# Reshaping a helical minibinder against a streptococcal chemotaxis protein

The target is a Streptococcus chemotaxis protein, or possibly one domain of it. All structures and binding outcomes here come from computation, not measurement.

Target sequence: MKFNTFLIAGLLTASAVLLYEKKDRVIAQLSETKNSIDGIQTSLANIKKNIDIIQSQQHILKNLNQELSYKGHVFNNEIQAHINEIKNISAKYQTTDK

Starting design: SVAYDRIIKASTLIDANLALIIKNTKKIMKNAKGKKGGKEIIKAGKRIIKSTKGFLAVVRAHKATVKRLRAEEEAQNN

Co-folded model of the target and the binder:
């Protein structure tokens, strides 16, 4: 009885540690992906800010700066569409890991 | 002029942030490997990297042109 109780408690403890470690790895991966997406959004905001600074110098390089601003806008829309696709896929499959 | 220097500085910051987009996109693709929906996420990440490299080339060309125009203006004023 008492020796078997120690073995059963040891097994339950080892099982709990294994489940905790798996949960922690999943949480770390989700946090890492969220941080990477947030990093991309921050970088896009910084790019937009600096394109606006370039465009504010238009009186000197009007046509050149306008071309960059247009291509930057197209680029931003493309990245946002792909980021939204990634967010939707990640959210869809986030609850199926059992 | 100060305008050229401001444009060049901003273009350099854009270049650095485009590199960070590539880095963070690669991290997303690494974490998606072997998961449900991971193939679709990796495909979207590859498109992000391709588009980002294309725009990086545009930014670098713009910066180079502005640097050349600045050098020509300085030579003309001397």
């Amino acid at each position: 009885m008492k020796f078997n109780t120690f073995l059963i408690a040891g097994l339950l403890t080892a099982s709990a540690v294994l489940l905790y470690e798996k949960k922690d790895r999943v949480i770390a991966q989700l946090s890492e992906t969220k941080n990477s997406i947030d990093g991309i959004q921050t970088s896009l905001a910084n790019i937009k800010k600096n394109i606006d600074i370039i465009q504010s110098q238009q009186h000197i390089l009007k046509n050149l700066n306008q071309e960059l601003s247009y291509k930057g806008h197209v680029f931003n829309n493309e990245i946002q569409a792909h980021i939204n696709e990634i967010k939707n896929i990640s959210a869809k499959y986030q609850t199926t890991d059992k | 002029s100060v305008a050229y220097d401001r444009i060049i500085k901003a273009s350099t910051l854009i270049d650095a942030n485009l590199a960070l987009i590539i880095k963070n996109t690669k991290k997303i693709m690494k974490n998606a490997k072997g998961k449900k929906g991971g193939k679709e996420i990796i495909k979207a990440g590859k498109r992000i990297i391709k588009s980002t490299k294309g725009f990086l080339a545009v930014v670098r060309a713009h910066k180079a042109t502005v640097k050349r125009l600045r050098a020509e203006e300085e030579a003309q004023n001397n």

The 78-residue binder lays two helices along a largely helical target surface. On its first helix, Ile7, Ile14, Leu18, Ile21 and Ile28 meet mostly hydrophobic side chains, while Asn17 hydrogen-bonds to target Ser43 and Asn46. Its second helix runs back the other way, with Ile41, Ile48, Phe55 and His62 covering the target from Ile89 to Leu64.

Each mutant is built on the current lead, initially this design, and compared with it. Replaced residues always belong to the binder, and the residues they contact belong to the target.

1. Asp5 to Thr and Glu74 to Gln remove a negative charge from each helix, at positions with no steady target contact. The mutant ranks about level with the starting design and is not kept. Neither new side chain engages the target, which probably explains the indifference.

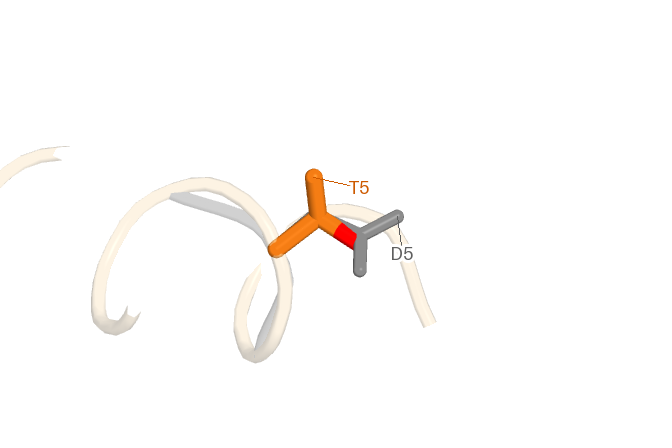
Asp5 to Thr, with no target residue near enough to draw; close-ups show old side chains in gray, new ones in orange and target residues in blue. Only one of the repeated predictions is pictured each time, with dashes for its possible hydrogen bonds; a bond that most other predictions lack is treated as absent in the text.

2. Tyr4 to Leu changes a ring resting on target Ile60 and Leu61, and Leu20 to Lys changes a residue that grazes Ser43. The pair ranks lower. Leu4 reaches only Leu61, while Lys20 stays peripheral. Reduced coverage of the target's hydrophobic loop may contribute.

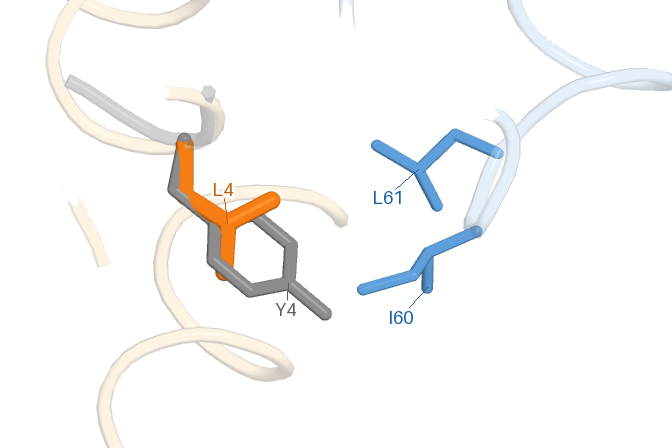
Tyr4 to Leu beside target Ile60 and Leu61.

3. Arg6 to Lys alters a contact with target Gln57, and Ile28 to Gln alters a side chain nestled among Thr33, Ser36, Ile37 and Ile86. Predicted binding weakens. Lys6 retains its contact, but Gln28 keeps only Ile86, and binder Asn31 loses its hydrogen bond to Glu32. A polar amide plausibly suits this partly greasy hollow less well.

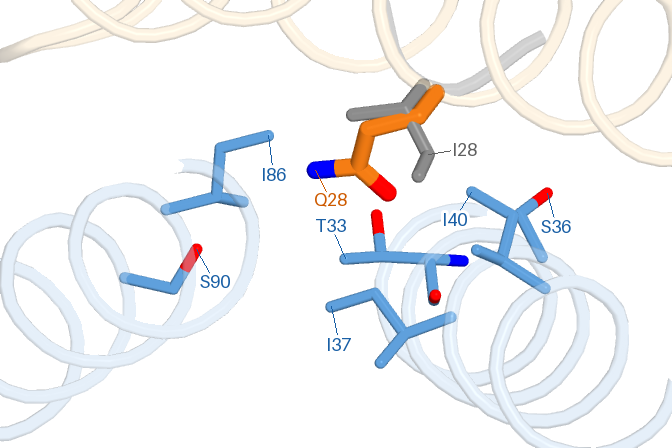
Ile28 to Gln among target Thr33, Ser36, Ile37, Ile40, Ile86 and Ser90.

4. Ala3, against target Gln57 and Ile60, becomes Leu. Ser51, which touches Phe75 and hydrogen-bonds to Glu78, becomes Thr. This mutant ranks lower. Leu3 trades Ile60 for Gln58, and Thr51 adds Ile79 but loses the hydrogen bond. Either exchange could be responsible.

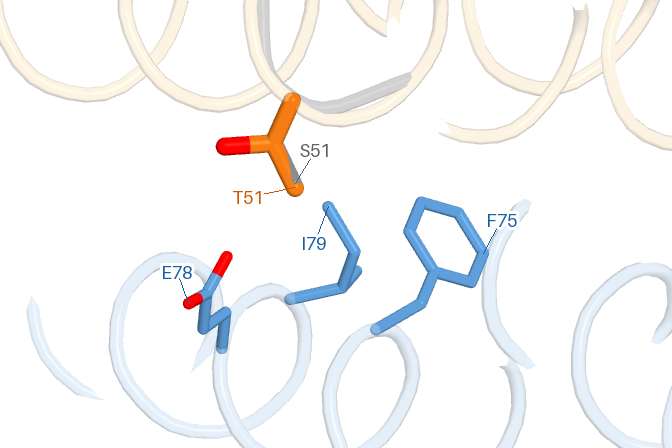
Ser51 to Thr near target Phe75, Glu78 and Ile79.

5. Asn31 to His and Lys35 to Leu replace hydrogen-bond partners of target Glu32 and Gln29, while Ala44 to Tyr enlarges a residue touching Ile86. The ranking hardly moves, and the current lead stays. Both hydrogen bonds disappear, but Tyr44 spreads across His82, Glu85, Ile86 and Ile89. Gains and losses may cancel, or all may be minor.

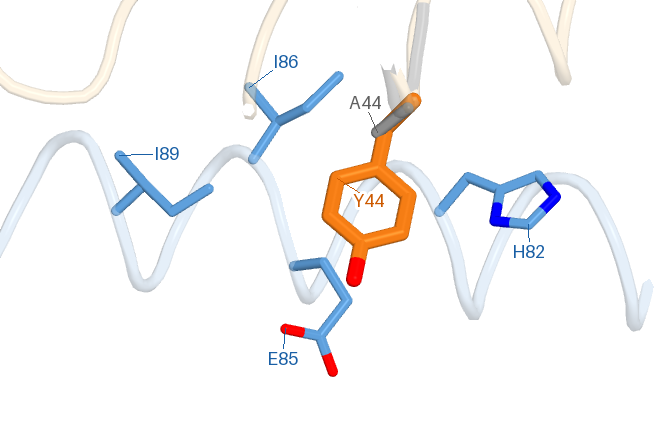
Ala44 to Tyr beside target His82, Glu85, Ile86 and Ile89.

6. Lys36 to Met changes a loop residue lying against target Tyr93, and Glu40 to Ala shortens one that brushes Ile89. Predicted binding is essentially unchanged, so neither is adopted. Both contacts persist, suggesting that they depend little on charge.

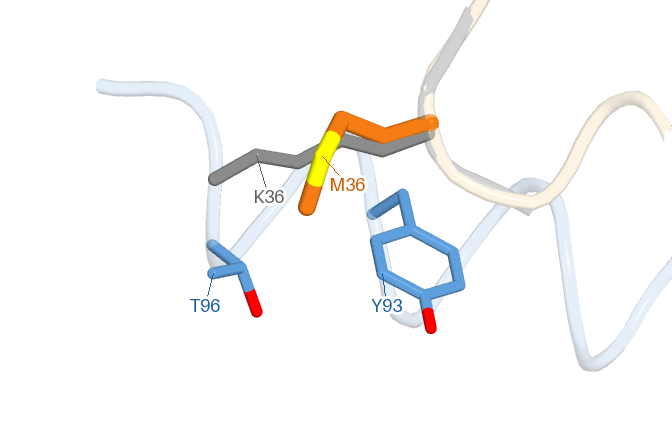
Lys36 to Met near target Tyr93 and Thr96.

7. Lys27, skimming target Ser36, becomes Gln, and Arg47, against His82, becomes Glu. The result ranks alongside the current lead without displacing it. Gln27 lightly touches Glu32 and Ser36, and Glu47 still meets His82, though binder Tyr4 loses Ile60. The His82 contact apparently tolerates either charge.

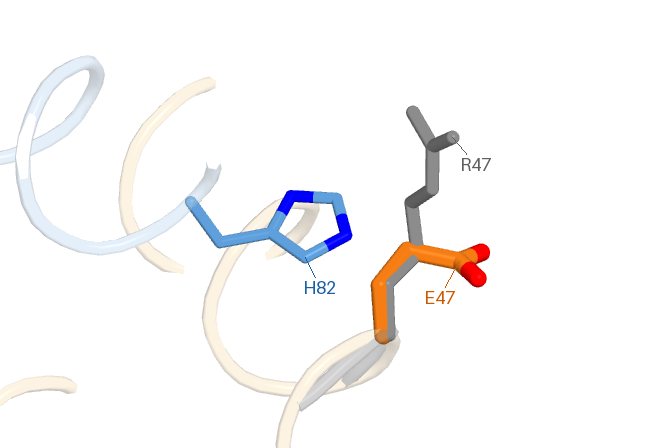
Arg47 to Glu beside target His82.

8. Leu13 to Phe puts a ring at a contact with target Asn50. Phe55 to Ile removes one that spans Leu68, Lys71, Gly72 and Phe75. Together they are predicted to weaken binding. Phe13 keeps Asn50, but Ile55 reaches only Lys71 and Phe75. A broad ring probably fills the space beside tiny Gly72 better.

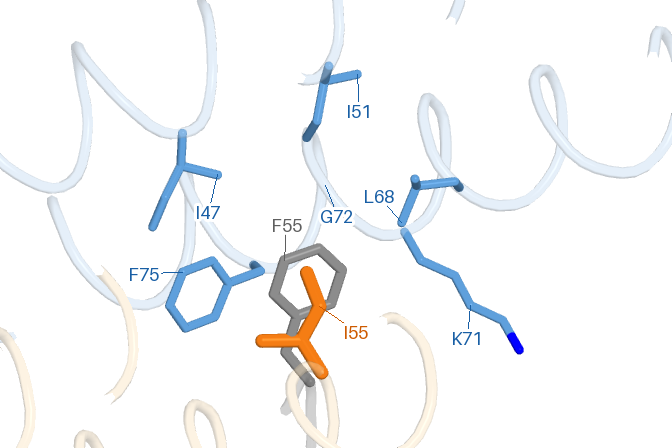
Phe55 to Ile among target Ile47, Ile51, Leu68, Lys71, Gly72 and Phe75.

9. Ala10 to Thr, Ile48 to Phe and Ser51 to His enlarge three interface residues. Ala10 touches target Asn50 and Ile54; Ile48 touches Ile79, His82 and Ile83; and Ser51 meets Phe75 and Glu78. The mutant ranks far lower. Its placement on the target is too uncertain to read contacts from, so crowding is only a guess.

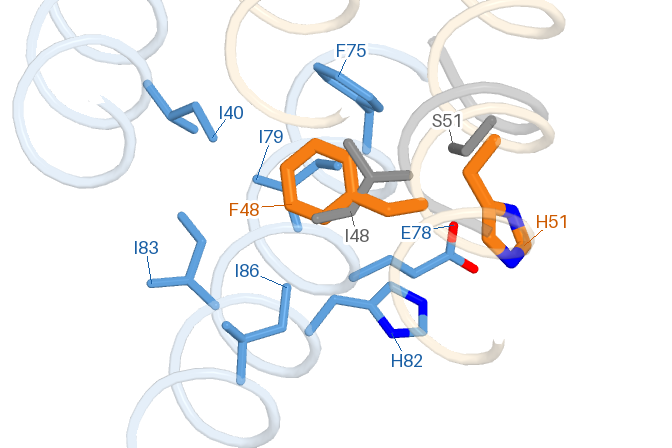
Ile48 to Phe and Ser51 to His, with target Ile40, Phe75, Glu78, Ile79, His82, Ile83 and Ile86.

10. Ala10 to Gly trims the residue facing target Asn50 and Ile54. It comes with Asn24 to Asp, against Ser36 and Ile40, and Val66 to Ser, against Leu61. The trio ranks far higher and becomes the current lead. Gly10 and Ser66 only graze their partners, Asp24 keeps both, and binder Leu69 now reaches Leu61, while Asn17 loses its hydrogen bond to Ser43. Smaller side chains might let the helices settle differently, but the contacts do not clearly explain the gain.

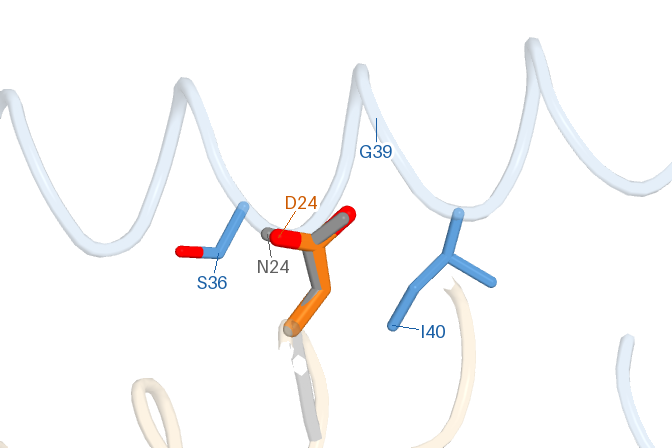
Asn24 to Asp beside target Ser36, Gly39 and Ile40.

11. Ile7, now touching target Ile54 and Gln57, becomes Leu, and Asp24, against Ser36 and Ile40, returns to Asn. This is predicted to strengthen binding, and the mutant takes over as the current lead. Leu7 adds Ile60 and Leu61, binder Ala3 gains His59, and Asn17 recovers its bond to Ser43. Leucine, branching farther from the backbone, may fit this hydrophobic corner better, although the reversion could also help.

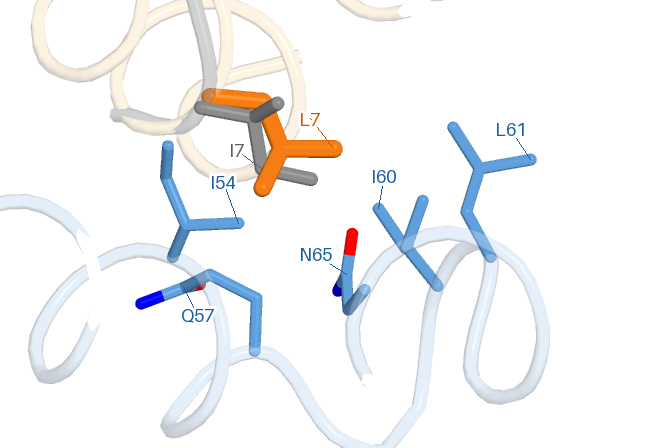
Ile7 to Leu among target Ile54, Gln57, Ile60, Leu61 and Asn65.

12. Leu7 to Gln makes the contact with target Ile54, Gln57, Ile60 and Leu61 polar, and Lys35 to Tyr replaces a hydrogen-bond partner of Gln29. The ranking falls a long way. Tyr35 preserves that bond, and Gln7 forms one to the Ile54 backbone but loses Gln57 and Ile60. The new bond seemingly cannot make up for lost hydrophobic packing.

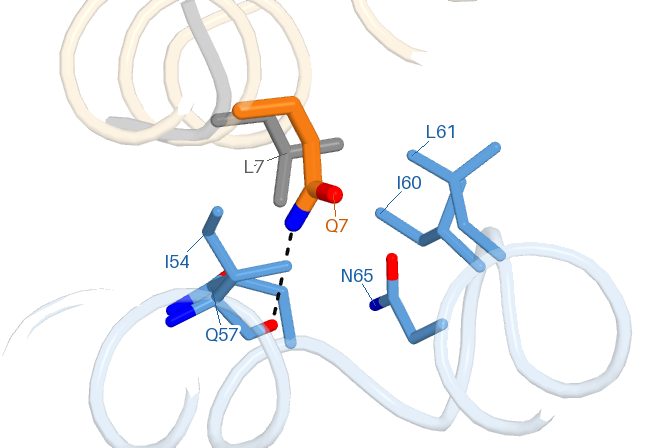
Leu7 to Gln among target Ile54, Gln57, Ile60, Leu61 and Asn65.

13. Tyr4 to Leu, Leu7 to Phe and Gly10 to Thr rework the first helix. Tyr4 currently touches target Ile60, Leu7 has its four partners, and Gly10 skims Asn50 and Ile54. Predicted binding is much weaker. Leu4 switches to Leu61, Phe7 trades Gln57 and Ile60 for Leu64 and Leu68, and Thr10 presses on both its neighbors. Binder Ile14 loses Ile51 and His62 changes hydrogen-bond partners, suggesting that the extra bulk shifts the fit.

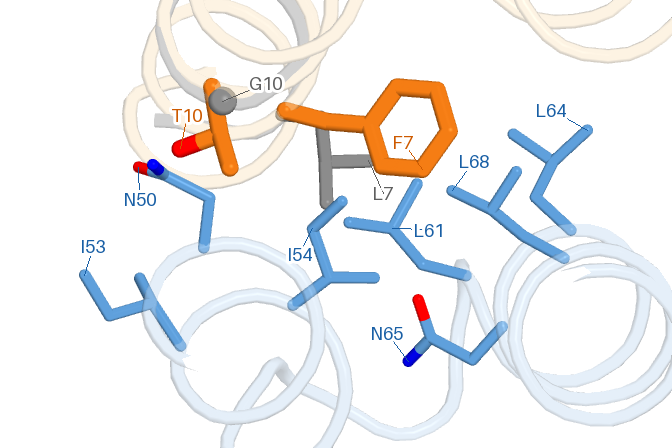
Leu7 to Phe and Gly10 to Thr, with target Asn50, Ile53, Ile54, Leu61, Leu64, Asn65 and Leu68.

14. Leu18 to Tyr changes a contact with target Ile47 and Phe75. It is joined by Ile28 to Ala, amid Thr33, Ser36, Ile37 and Ile86, and Lys36 to Met, against Tyr93. The mutant ranks far below the current lead. Tyr18 has no steady partner, Ala28 merely brushes Ser36, and binder Ile21 loses Ile40. Met36 keeps Tyr93 and was tolerated earlier, so the lost hydrophobic packing is the likelier cause.

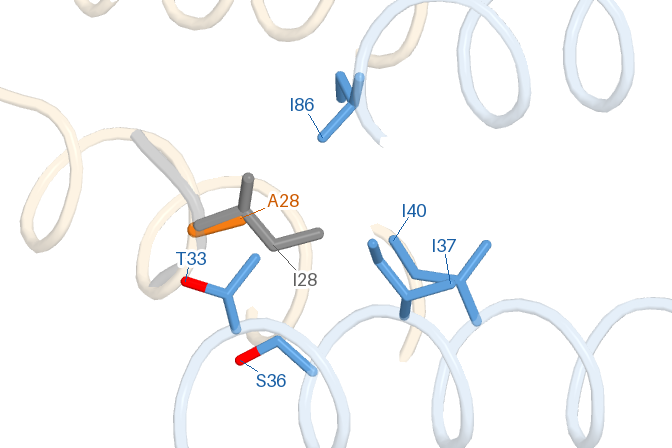
Ile28 to Ala among target Thr33, Ser36, Ile37, Ile40 and Ile86.

15. Tyr4 to Leu, against target Ile60, is paired with Leu7 to Ile, in the corner formed by Ile54, Gln57, Ile60 and Leu61. Predicted binding weakens sharply. Leu4 holds Ile60, but Ile7 does not, and binder Ala3 loses His59. Both replacements are hydrophobic, so shape probably matters here, though their effects cannot be separated.

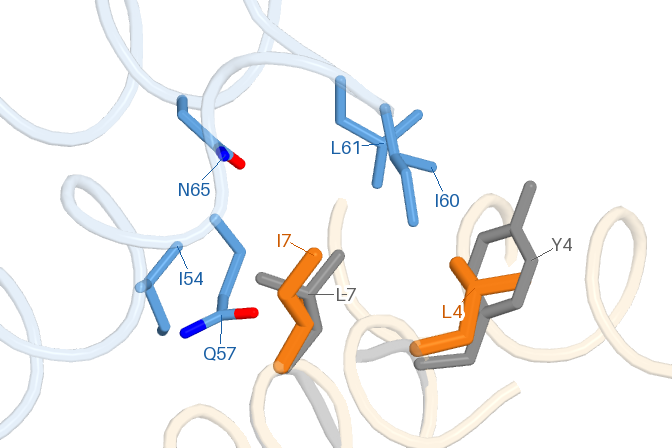
Leu7 to Ile and Tyr4 to Leu, with target Ile54, Gln57, Ile60, Leu61 and Asn65.

16. Ile48, against target Ile79, His82 and Ile83, becomes Phe, while Val58, against Lys71, becomes Glu. This combination ranks far lower. Phe48 adds Ile40 and Glu58 forms a salt bridge with Lys71, yet binder Ile28, Ala44 and Arg47 lose Ile37, Ile86 and His82, respectively. The ring may wedge the surfaces apart, which would also fit mutant 9.

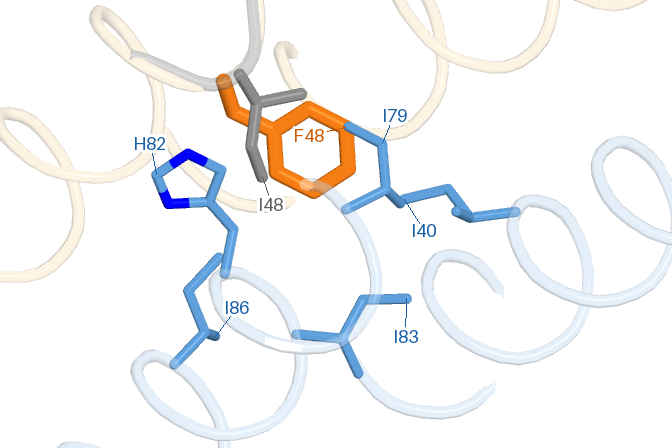
Ile48 to Phe among target Ile40, Ile79, His82, Ile83 and Ile86.

17. Arg6 to Lys, beside target Gln57, accompanies Leu7 to Ser, which shrinks the residue touching Ile54, Gln57, Ile60 and Leu61. The pair is predicted to weaken binding greatly. Lys6 keeps Gln57, but Ser7 retains only Ile54, and binder Leu69 loses Leu61. Serine is probably too small and polar for this corner.

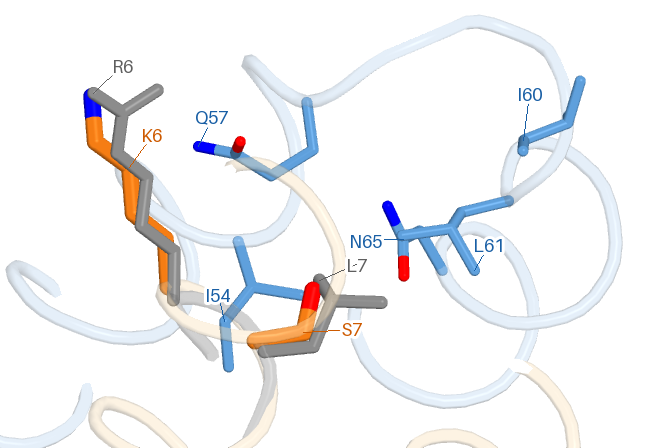
Leu7 to Ser and Arg6 to Lys, with target Ile54, Gln57, Ile60, Leu61 and Asn65.

18. Tyr4 to Phe, Arg6 to Phe and Thr52 to Val remove polar groups from residues touching target Ile60, Gln57 and Phe75, respectively. The mutant ranks much lower. All three contacts survive and Phe4 adds Leu61, although binder Ala3, Leu7 and Asn17 lose His59, Ile60 and Asn46, respectively. The replacements' own contacts do not explain the drop.

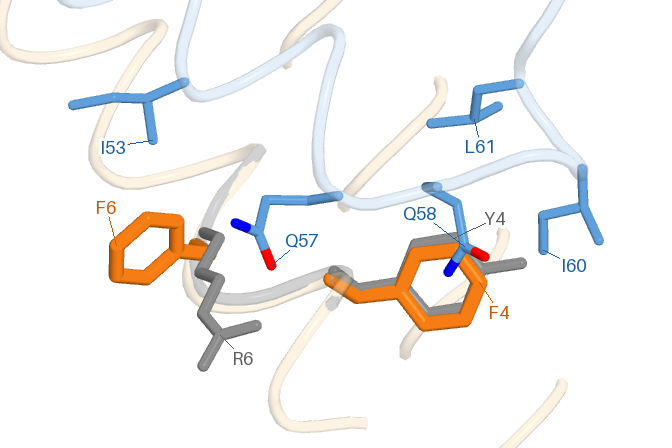
Tyr4 to Phe and Arg6 to Phe, with target Ile53, Gln57, Gln58, Ile60 and Leu61.

19. Tyr4 to Leu and Leu7 to Thr alter the packing around target Ile60, with Leu7 also touching Ile54, Gln57 and Leu61. His62 to Lys replaces a residue that meets Leu64 and Leu68 and hydrogen-bonds to Asn65. Predicted binding drops steeply. Neither Leu4 nor Thr7 reaches Ile60, and Lys62 gives up Leu68 and Asn65 for a salt bridge with Glu67. That charge pair apparently cannot offset the losses.

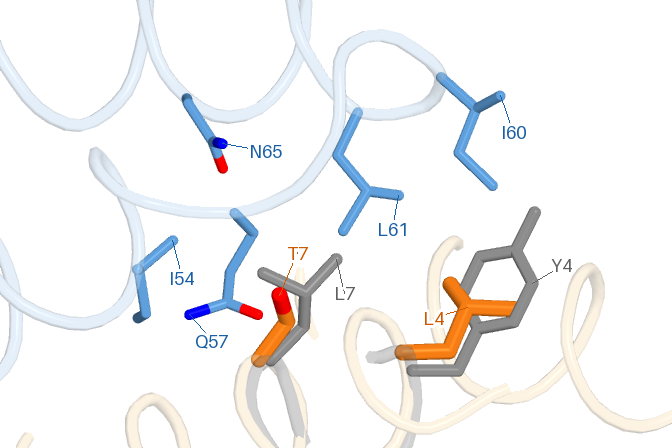
Leu7 to Thr and Tyr4 to Leu, with target Ile54, Gln57, Ile60, Leu61 and Asn65.

The best design overall is mutant 11, which carries Ile7 to Leu, Ala10 to Gly and Val66 to Ser. It ranks far higher than the start, and its interface is predicted with confidence.

Final design: SVAYDRLIKGSTLIDANLALIIKNTKKIMKNAKGKKGGKEIIKAGKRIIKSTKGFLAVVRAHKATSKRLRAEEEAQNN

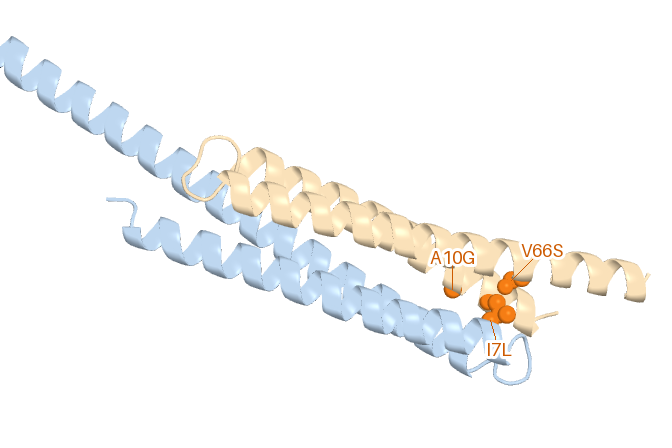
The final complex, with the target in pale blue, the binder in pale orange and side chains that differ from the start as orange spheres.

## What this target wants from a binder

The predictions favor closely fitted hydrophobic side chains along both helices, though every mutant combines replacements, so individual preferences are inferences. The best-supported is binder Leu7 against target Ile54, Gln57, Ile60 and Leu61. Tyr4 beside it is worth keeping, as are small residues at binder positions 10 and 66.

Farther along, the predictions favor aliphatic Leu18, Ile28 and Ile48 on the binder, and the Phe55 ring over target Gly72 and Phe75. Binder Ser51 and His62 supply hydrogen bonds to target Glu78 and Asn65. Binder Ile14, Asn17, Ile21 and Ile41 also carry the modelled interface but are never varied. Binder positions 5, 27, 36, 40, 47 and 74 appear more forgiving.

The predictions argue against polar or aromatic residues at binder position 7, extra bulk at 10 and 48, and a small or polar residue at 28. They also discourage giving up snug packing for a new hydrogen bond or salt bridge.